# Reading a minibinder interface on a YafQ family toxin

Our starting design was a 66-residue minibinder, two helices joined by an acidic loop, set against a type II toxin-antitoxin system YafQ family toxin from Actinomycetota.

Target sequence: MLLPEYTPAFARDIKKLQKKRVNLEHLKSVTELILENSPDSMEELRRRHRMHTLKGNWAGAKECHVANAGDWLLIWRTSKTHAYFLRTGTHDDLF

Starting binder: SLKSEFLQLIFILWIAFMKLLNLDDDFDDDDDDDGDSGKISKELRERYEKMKQKAEALWEALQAAE

Here is the predicted structure of the unmutated complex.
């Protein structure tokens, strides 16, 4: 189990999605998998959400796809105690 | 169970976080009152921080039980 930290950049990204009236249920579910941080939740992130580790400017951060279809990414980092939610949105918004 | 209580607290934290976002996205122009909106935003942020501290305390209890 990890404690969440919602960064200011993540907060701004969420506001954009709300203004576009995007349904945030998939995002909430994925964040719950990240916070659970169990072998089962990590396997689901890998299989269903294509979780992988980023490189370059994002070295040490992880990325996944929030839904099975579409262009919706979530970027976060973890420590032993916390999950830091960094950004969420389309590939063009984040890169 | 402690895990169930922790997950419930995380859900409450998510709701509180979303509430703060909606407050900061002002110009919900219901009524342009001179009410102290900065004071209301400060109060909601303080409540969020207190809830976050409660979540941390429950998380520490969960770690000690494991």
């Amino acid at each position: 189990m990890l404690l969440p930290e919602y960064t200011p950049a993540f907060a701004r990204d969420i506001k954009k999605l709300q203004k576009k009236r995007v349904n945030l249920e998939h995002l909430k579910s994925v964040t719950e998998l990240i916070l659970e941080n169990s072998p089962d939740s990590m396997e689901e992130l890998r299989r269903r959400h294509r979780m992988h580790t980023l490189k370059g400017n994002w070295a040490g951060a992880k990325e996944c796809h929030v839904a099975n279809a579409g262009d919706w990414l979530l970027i976060w980092r973890t420590s032993k105690t916390h999950a830091y939610f960094l950004r969420t949105g389309t590939h063009d918004d984040l890169f | 169970s402690l895990k169930s209580e922790f997950l419930q607290l995380i859900f409450i934290l998510w709701i509180a976080f979303m509430k703060l976002l909606n407050l900061d996205d002002d110009f919900d122009d219901d009524d342009d009152d001179d009410g102290d909106s900065g004071k209301i935003s400060k109060e909601l942020r303080e409540r969020y921080e207190k809830m976050k501290q409660k979540a941390e305390a429950l998380w520490e209890a969960l770690q000690a039980a494991e």

The binder's first helix lay along the target. At one end, K3 formed a salt bridge with target E36, while F6, L7 and I10 covered the stretch from target M1 to P4. In the middle, W14 and F17 met target Y6 and the neighbouring helices. Farther along, M18, L21 and N22 faced the target helix bearing A11, I14, K15 and Q18, and loop residue D25 paired with target K19. From the binder's second helix, K52 paired with target E5, E56 rested on target L3, and W59 hydrogen-bonded to the backbone of target M1.

Every structure and binding outcome here was predicted by modelling, and none was measured. Each trial placed two mutations in the reference, the best design up to that point, and was compared with it.

## Along the two binder helices

Trial 1 combined L21E and L62F, and the modelled interaction became much weaker. L21, late in the first helix, had lain against target A11, I14 and K15, while L62, in the second, had grazed target M1. The variant could not be placed reliably. Putting a carboxylate against nonpolar A11 and I14 may have been costly, although the bulkier F62 could have contributed.

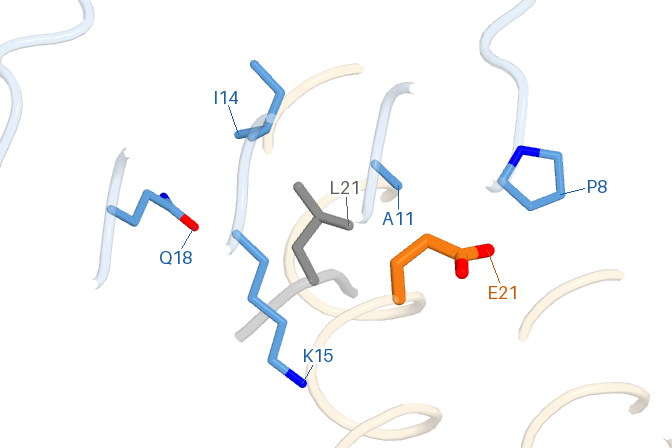
L21E beside target A11, I14, K15 and Q18, with the old side chain in gray, the new one in orange and target residues in blue. Here and below, any dashes link polar atoms that lie close in one sampled model; only those that persist from model to model count as bonds in the text.

In trial 2, L7I with Y48W weakened the modelled interaction. L7 had rested on target M1, and Y48, in the second helix, had brushed target Y6. No dependable pose emerged. Isoleucine branches close to the backbone and suits a helix less well than leucine, while tryptophan needs more room than tyrosine, so either might have disturbed the fit.

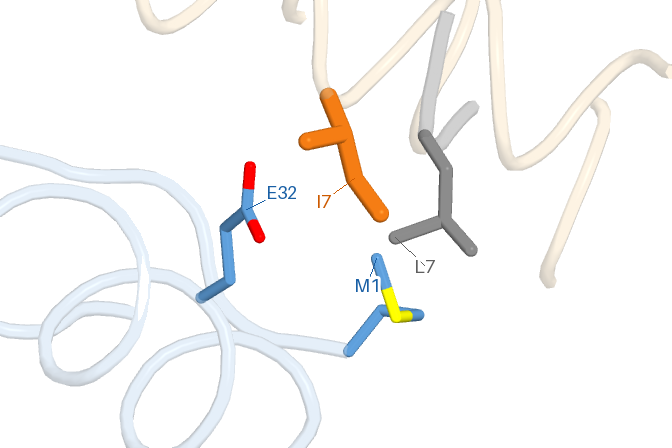
L7I with target M1 and E32.

Trial 3 paired L7I with A55E, and again the modelled interaction was weaker, with no trustworthy pose. A55 had sat at the edge of target L3, a nonpolar neighbour with little to offer a glutamate. The repeat cast suspicion on I7, though it was never tested alone.

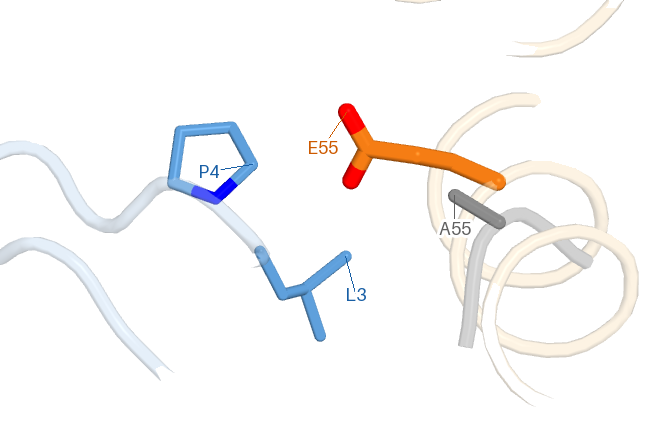
A55E with target L3 and P4.

I10M and L13A, in trial 4, also gave a weaker modelled interaction. Both first-helix residues had faced target P4, I10 closely and L13 lightly. The new placement was uncertain, but a flexible methionine and a short alanine plausibly covered the proline ring less well.

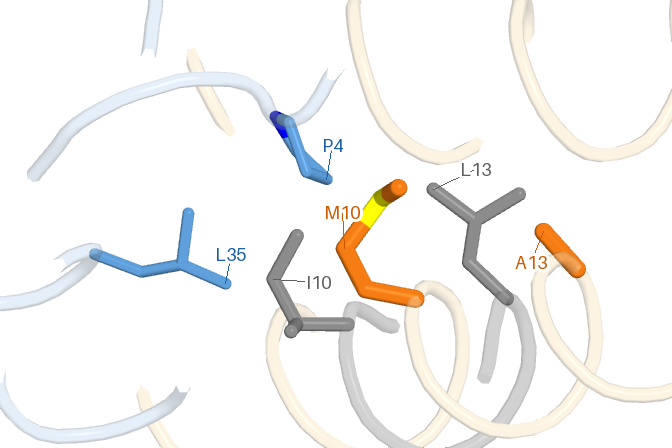
I10M and L13A with target P4 and L35.

## The target's K15 helix and the binder's loop

Trial 5 tried M18L and E56V, leaving the modelled interaction about the same. M18 had nestled against target I14 and Q18, whereas leucine only skimmed them and target L24. V56 kept the glutamate's contact with target L3, suggesting that this contact needed no charge. The starting design remained the reference.

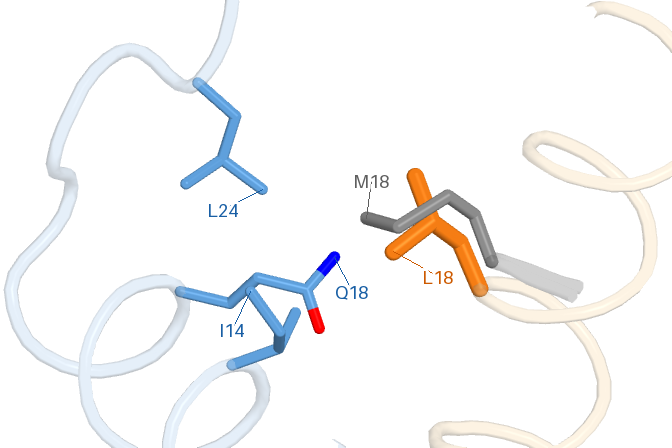
M18L with target I14, Q18 and L24.

With D25P and E56T in trial 6, the modelled interaction grew stronger. D25 had touched target K15 and formed a salt bridge with K19, yet proline made no lasting contact. T56 still met target L3. The gains lay nearby: the backbone of binder L21 hydrogen-bonded to target K15, and loop residue F27 settled on target A11. Proline restricts the backbone and may have helped position the loop, though the threonine's share could not be separated. Both mutations entered the reference.

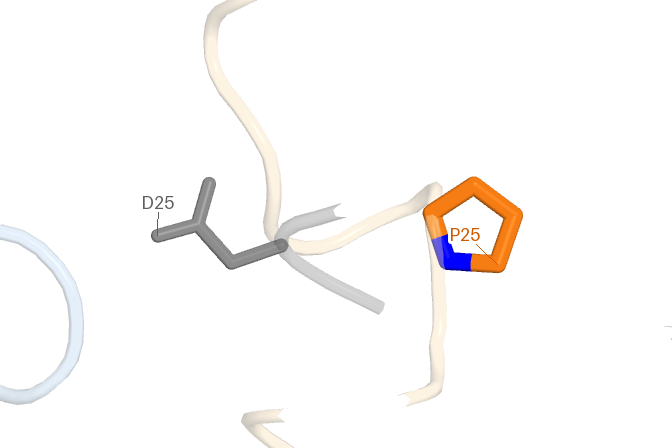
D25P, with the earlier binder overlaid on the variant's pose and no target residue near enough to draw.

Trial 7, W14M with L21M, made little difference to the modelled interaction. W14 had spanned target Y6, I14 and K28, whereas methionine met Y6 and F10. M21 touched target P8 and A11, giving up leucine's contact with I14 and its backbone bond to K15. Binder L7 and I10 gained contacts while F17 and M18 lost some, so the changes apparently balanced. Neither mutation was kept.

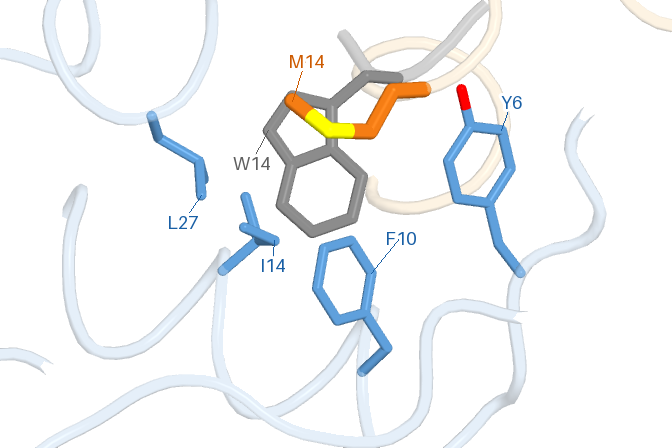
W14M with target Y6, F10, I14 and L27, the earlier binder overlaid on the variant's pose.

Trial 8 brought L13A together with F27G, and the modelled interaction weakened. Alanine lost the light touch on target P4, and glycine lost the aromatic ring that had covered target P8 and A11. A new backbone hydrogen bond from binder D24 to target K15 apparently did not make up for the nonpolar contact removed.

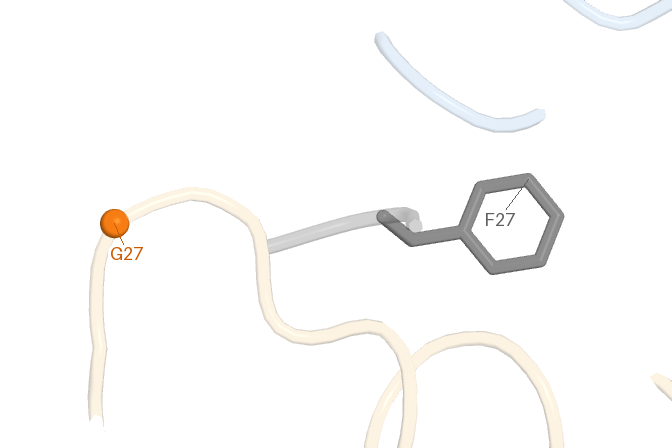
F27G, with the earlier binder overlaid on the variant's pose and no target residue within drawing range.

## The target's N-terminal strand and its surroundings

After F6M and L13M in trial 9, the modelled interaction held roughly steady. M6 met target M1 and L3 as phenylalanine had, and M13 sat more firmly on target P4. Binder N22 gained a hydrogen bond to target Q18, while W59 lost its packing against target M1. Flexible nonpolar side chains seemed acceptable at both positions, but the reference stayed as it was.

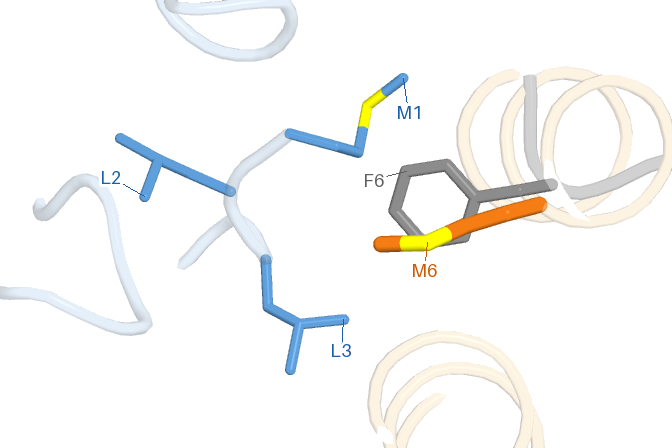
F6M with target M1, L2 and L3.

Trial 10 introduced L21F and A55G, giving a weaker modelled interaction. L21 had contacted target A11, I14 and K15, and A55 had bordered target L3. The variant found no convincing pose. Phenylalanine added bulk, while glycine may have loosened the second helix, and this trial could not distinguish the two effects.

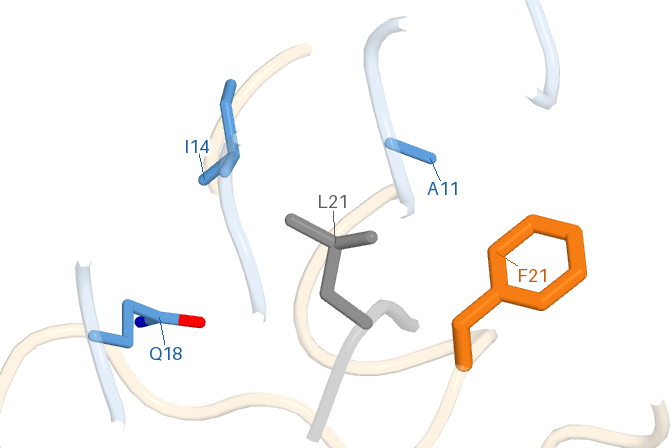
L21F with target A11, I14 and Q18, the variant overlaid on the earlier design's pose.

L13W and D28R weakened the modelled interaction in trial 11. Tryptophan made fuller contact with target P4, but binder F17 lost target F10, and binder L21 lost its backbone bond to target K15. In the loop, D28 had lingered near target K15 and K19, whereas arginine held no contact. Repulsion from those lysines was a plausible cost, as was a shift caused by the large ring.

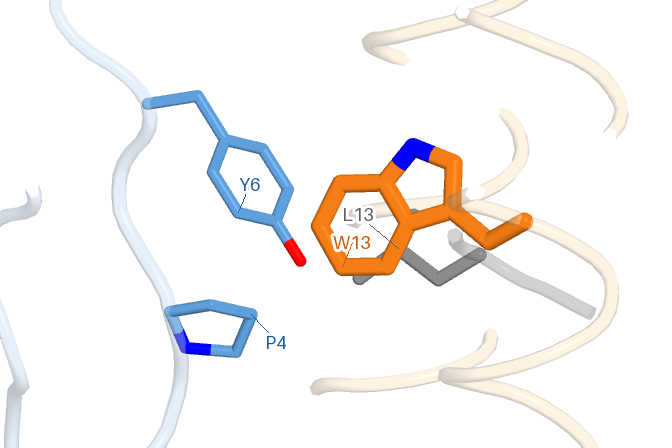
L13W with target P4 and Y6.

In trial 12, L13R and D29E made the modelled interaction far weaker, and the binder's position became uncertain. D29, in the loop, had only skirted target K19, and glutamate preserved its charge. The more drastic change put a charged arginine where leucine had bordered target P4, making it the likelier, though unproven, cause.

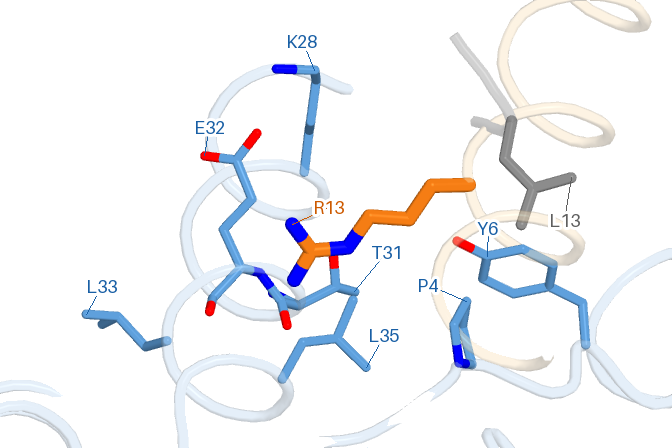
L13R with target P4, Y6, T31 and L35 among the residues drawn, the variant overlaid on the earlier design's pose.

Trial 13 added a hydroxyl at each of two sites through F11Y and A55S, and the modelled interaction was essentially unchanged. Y11 leaned on target K28 just as phenylalanine had, and S55 stayed at the margin of target L3. Binder F17 picked up target I14, and binder L21 packed against target K15, without a clear benefit. Neither mutation was carried forward.

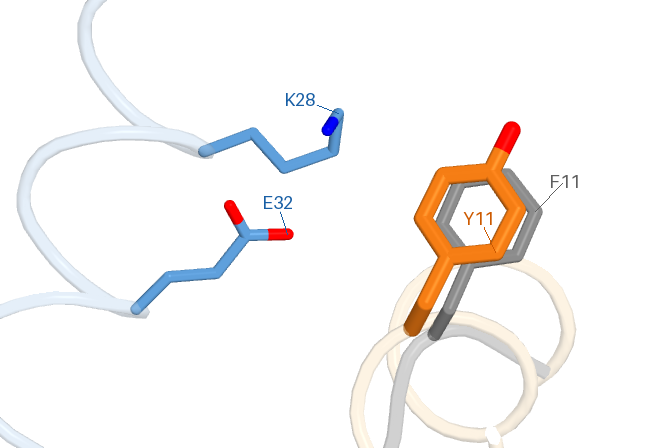
F11Y with target K28 and E32.

## The flanks of the first binder helix

Trial 14 combined L7K with A61R, and the modelled interaction strengthened. Lysine kept leucine's contact with target M1 and added a salt bridge to target E36. Its long hydrocarbon stem and charged tip suited a spot between a nonpolar residue and an acid. Position 61, in the second helix, had no persistent target contact before or after, so K7 was the likelier contributor, though it was not isolated.

Elsewhere, binder F17 gained target I14, binder L62 gained target M1, and binder N22 bonded to target Q18 as binder M18 drew away from it. This variant became the reference.

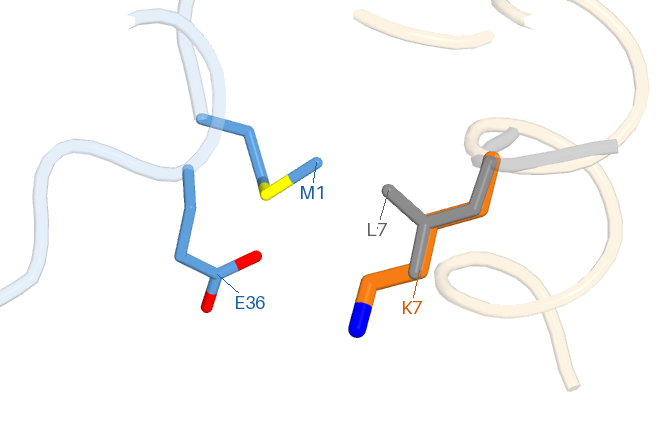
L7K with target M1 and E36.

F11I and L21F, in trial 15, left the modelled interaction about level and were not retained. Isoleucine only grazed target K28 and E32, and F21 kept target A11 but lost I14. Binder W14 gained target F10 and L27, perhaps offsetting contacts lost by binder N22 and F27. Phenylalanine could thus be accommodated at position 21, which hinted that A55G had mattered in trial 10, although the references differed.

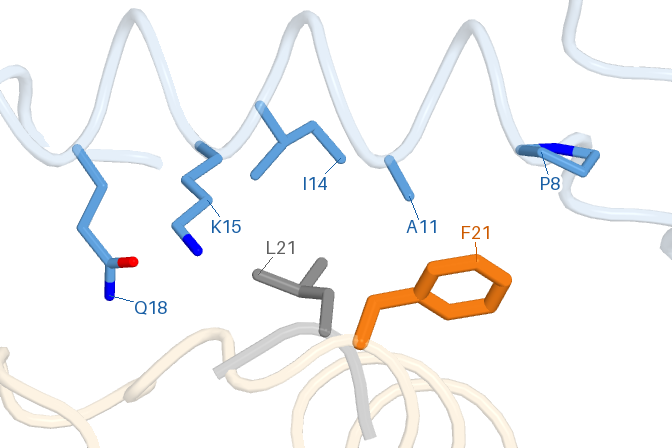
L21F with target P8, A11, I14, K15 and Q18.

Trial 16 tested M18F and Y48I, and the modelled interaction weakened sharply. Phenylalanine reached target I14, Q18 and L24, where methionine had held only I14, and binder W14 also gained contacts. However, I48 lost touch with target Y6, binder L13 left target P4, and binder F17 left target F10 and I14. The larger ring may have displaced its neighbours, or losing the tyrosine may have unsettled the helix pair. The contacts alone did not explain so large a drop.

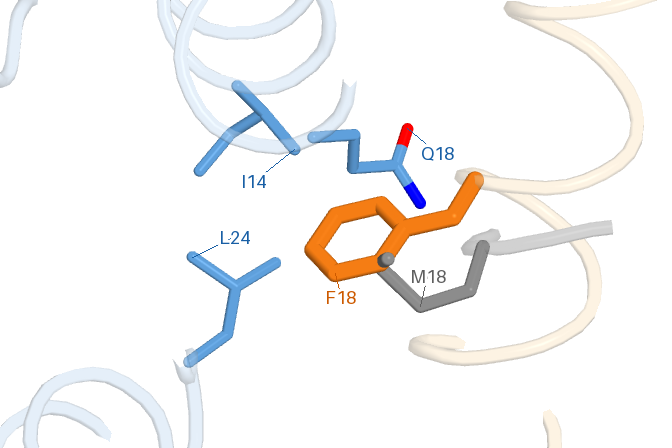
M18F with target I14, Q18 and L24.

With I10V and K52P in trial 17, the modelled interaction was much weaker, and no reliable pose remained. Valine shortened the side chain that had covered target P4. Proline removed the charge that had paired with target E5 and, lacking a backbone NH, probably disrupted the second helix as well.

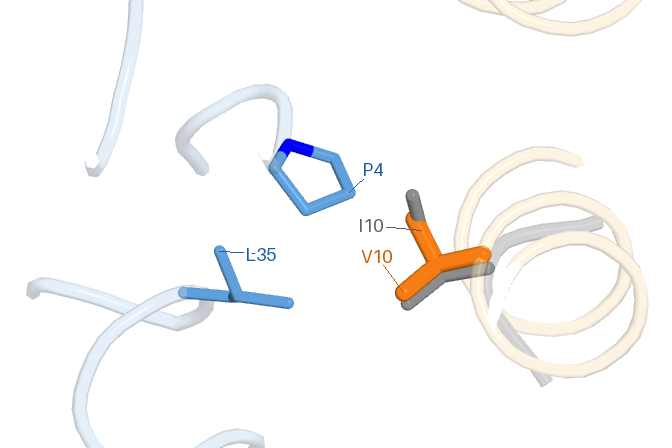
I10V with target P4 and L35.

Trial 18 joined I10Y to L62I and produced a far weaker modelled interaction. Tyrosine met target E32 and L35 in place of P4, and I62 lost leucine's hold on target M1. The salt bridges from binder K7 to target E36 and from binder D29 to target K19 disappeared, as did binder F27's contact with target P8. Such scattered losses suggested that the binder had shifted, possibly to make room for the tyrosine.

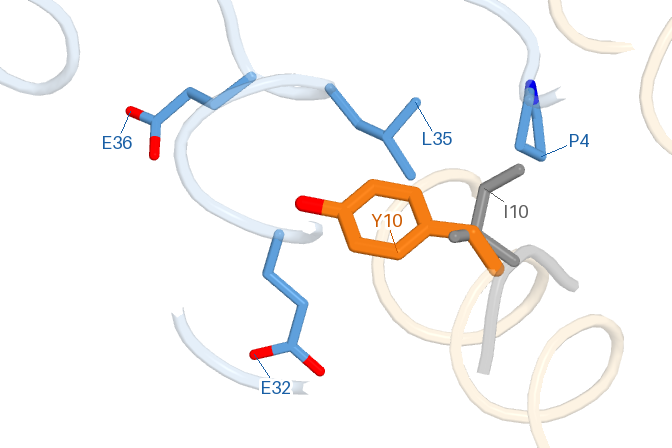
I10Y with target P4, E32, L35 and E36.

In trial 19, L21A and N22A made the modelled interaction stronger. A21 still met target A11 and I14 and added a backbone hydrogen bond to K15. A22 traded asparagine's hydrogen bond to target Q18 for backbone bonds to K15 and Q18. Binder M18 also made a backbone bond to target Q18, and binder W14 gained target L27 and T31, although binder D29 and L62 lost their contacts. The smaller side chains may have let this end of the helix sit closer. Both mutations were kept, with the credit belonging to the pair.

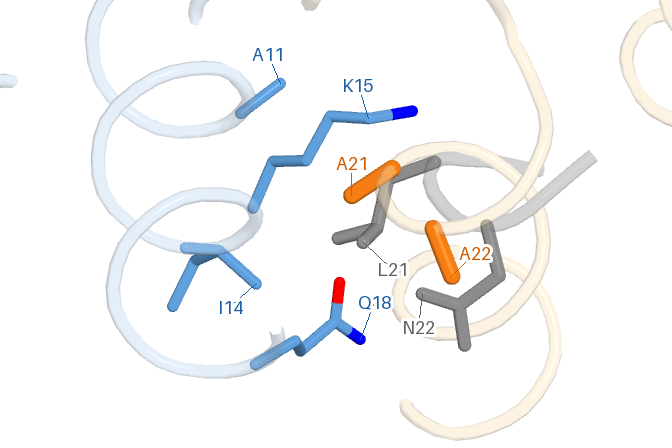
L21A and N22A with target A11, I14, K15 and Q18.

## The whole interface

The best design came from trial 19 and carried L7K, L21A, N22A, D25P, E56T and A61R. Its modelled interaction was far stronger than that of the starting design, and its interface was predicted with confidence.

Final binder: SLKSEFKQLIFILWIAFMKLAALDPDFDDDDDDDGDSGKISKELRERYEKMKQKATALWERLQAAE

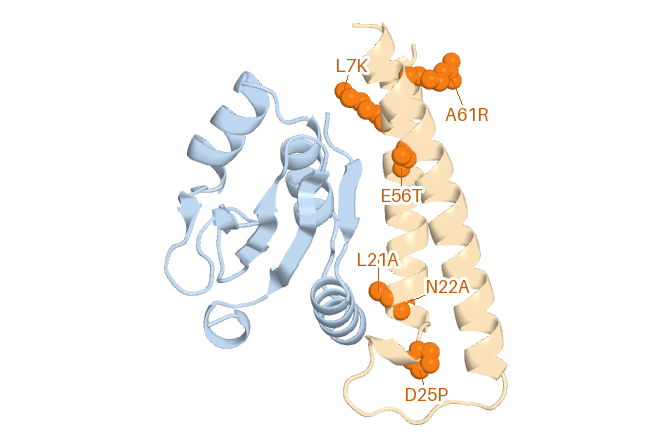
The final complex, with the target in pale blue, the binder in pale orange and side chains that differ from the start as orange spheres.

The predictions favored a nonpolar face on the binder's first helix: F6 over target M1 and L3, I10 and L13 over target P4, W14 and F17 around target Y6, and M18 against target I14. Methionine was tolerated at binder positions 6, 13 and 14, whereas every pair that replaced I10 weakened the modelled interaction. F27 extended the nonpolar surface over target P8 and A11, and T56 and W59 covered target L3 from the second helix.

Around that core, the predictions favored complementary charges, with binder K3 and K7 at target E36, binder K52 at target E5, and binder D28 at target K15 and K19. Near target K15 and Q18, they preferred small residues at binder positions 21 and 22, with backbone hydrogen bonds, and a proline at loop position 25.

Since mutations came in pairs, the warnings were less certain for any single residue. The predictions disfavored designs with a charge at binder position 13 or 21, alanine or tryptophan at 13, isoleucine at 7, a large ring at 10 or 18, or replacements for Y48 or L62. They also went against designs that removed F27's ring, put arginine beside the target's lysines, or placed glycine or proline within the second helix.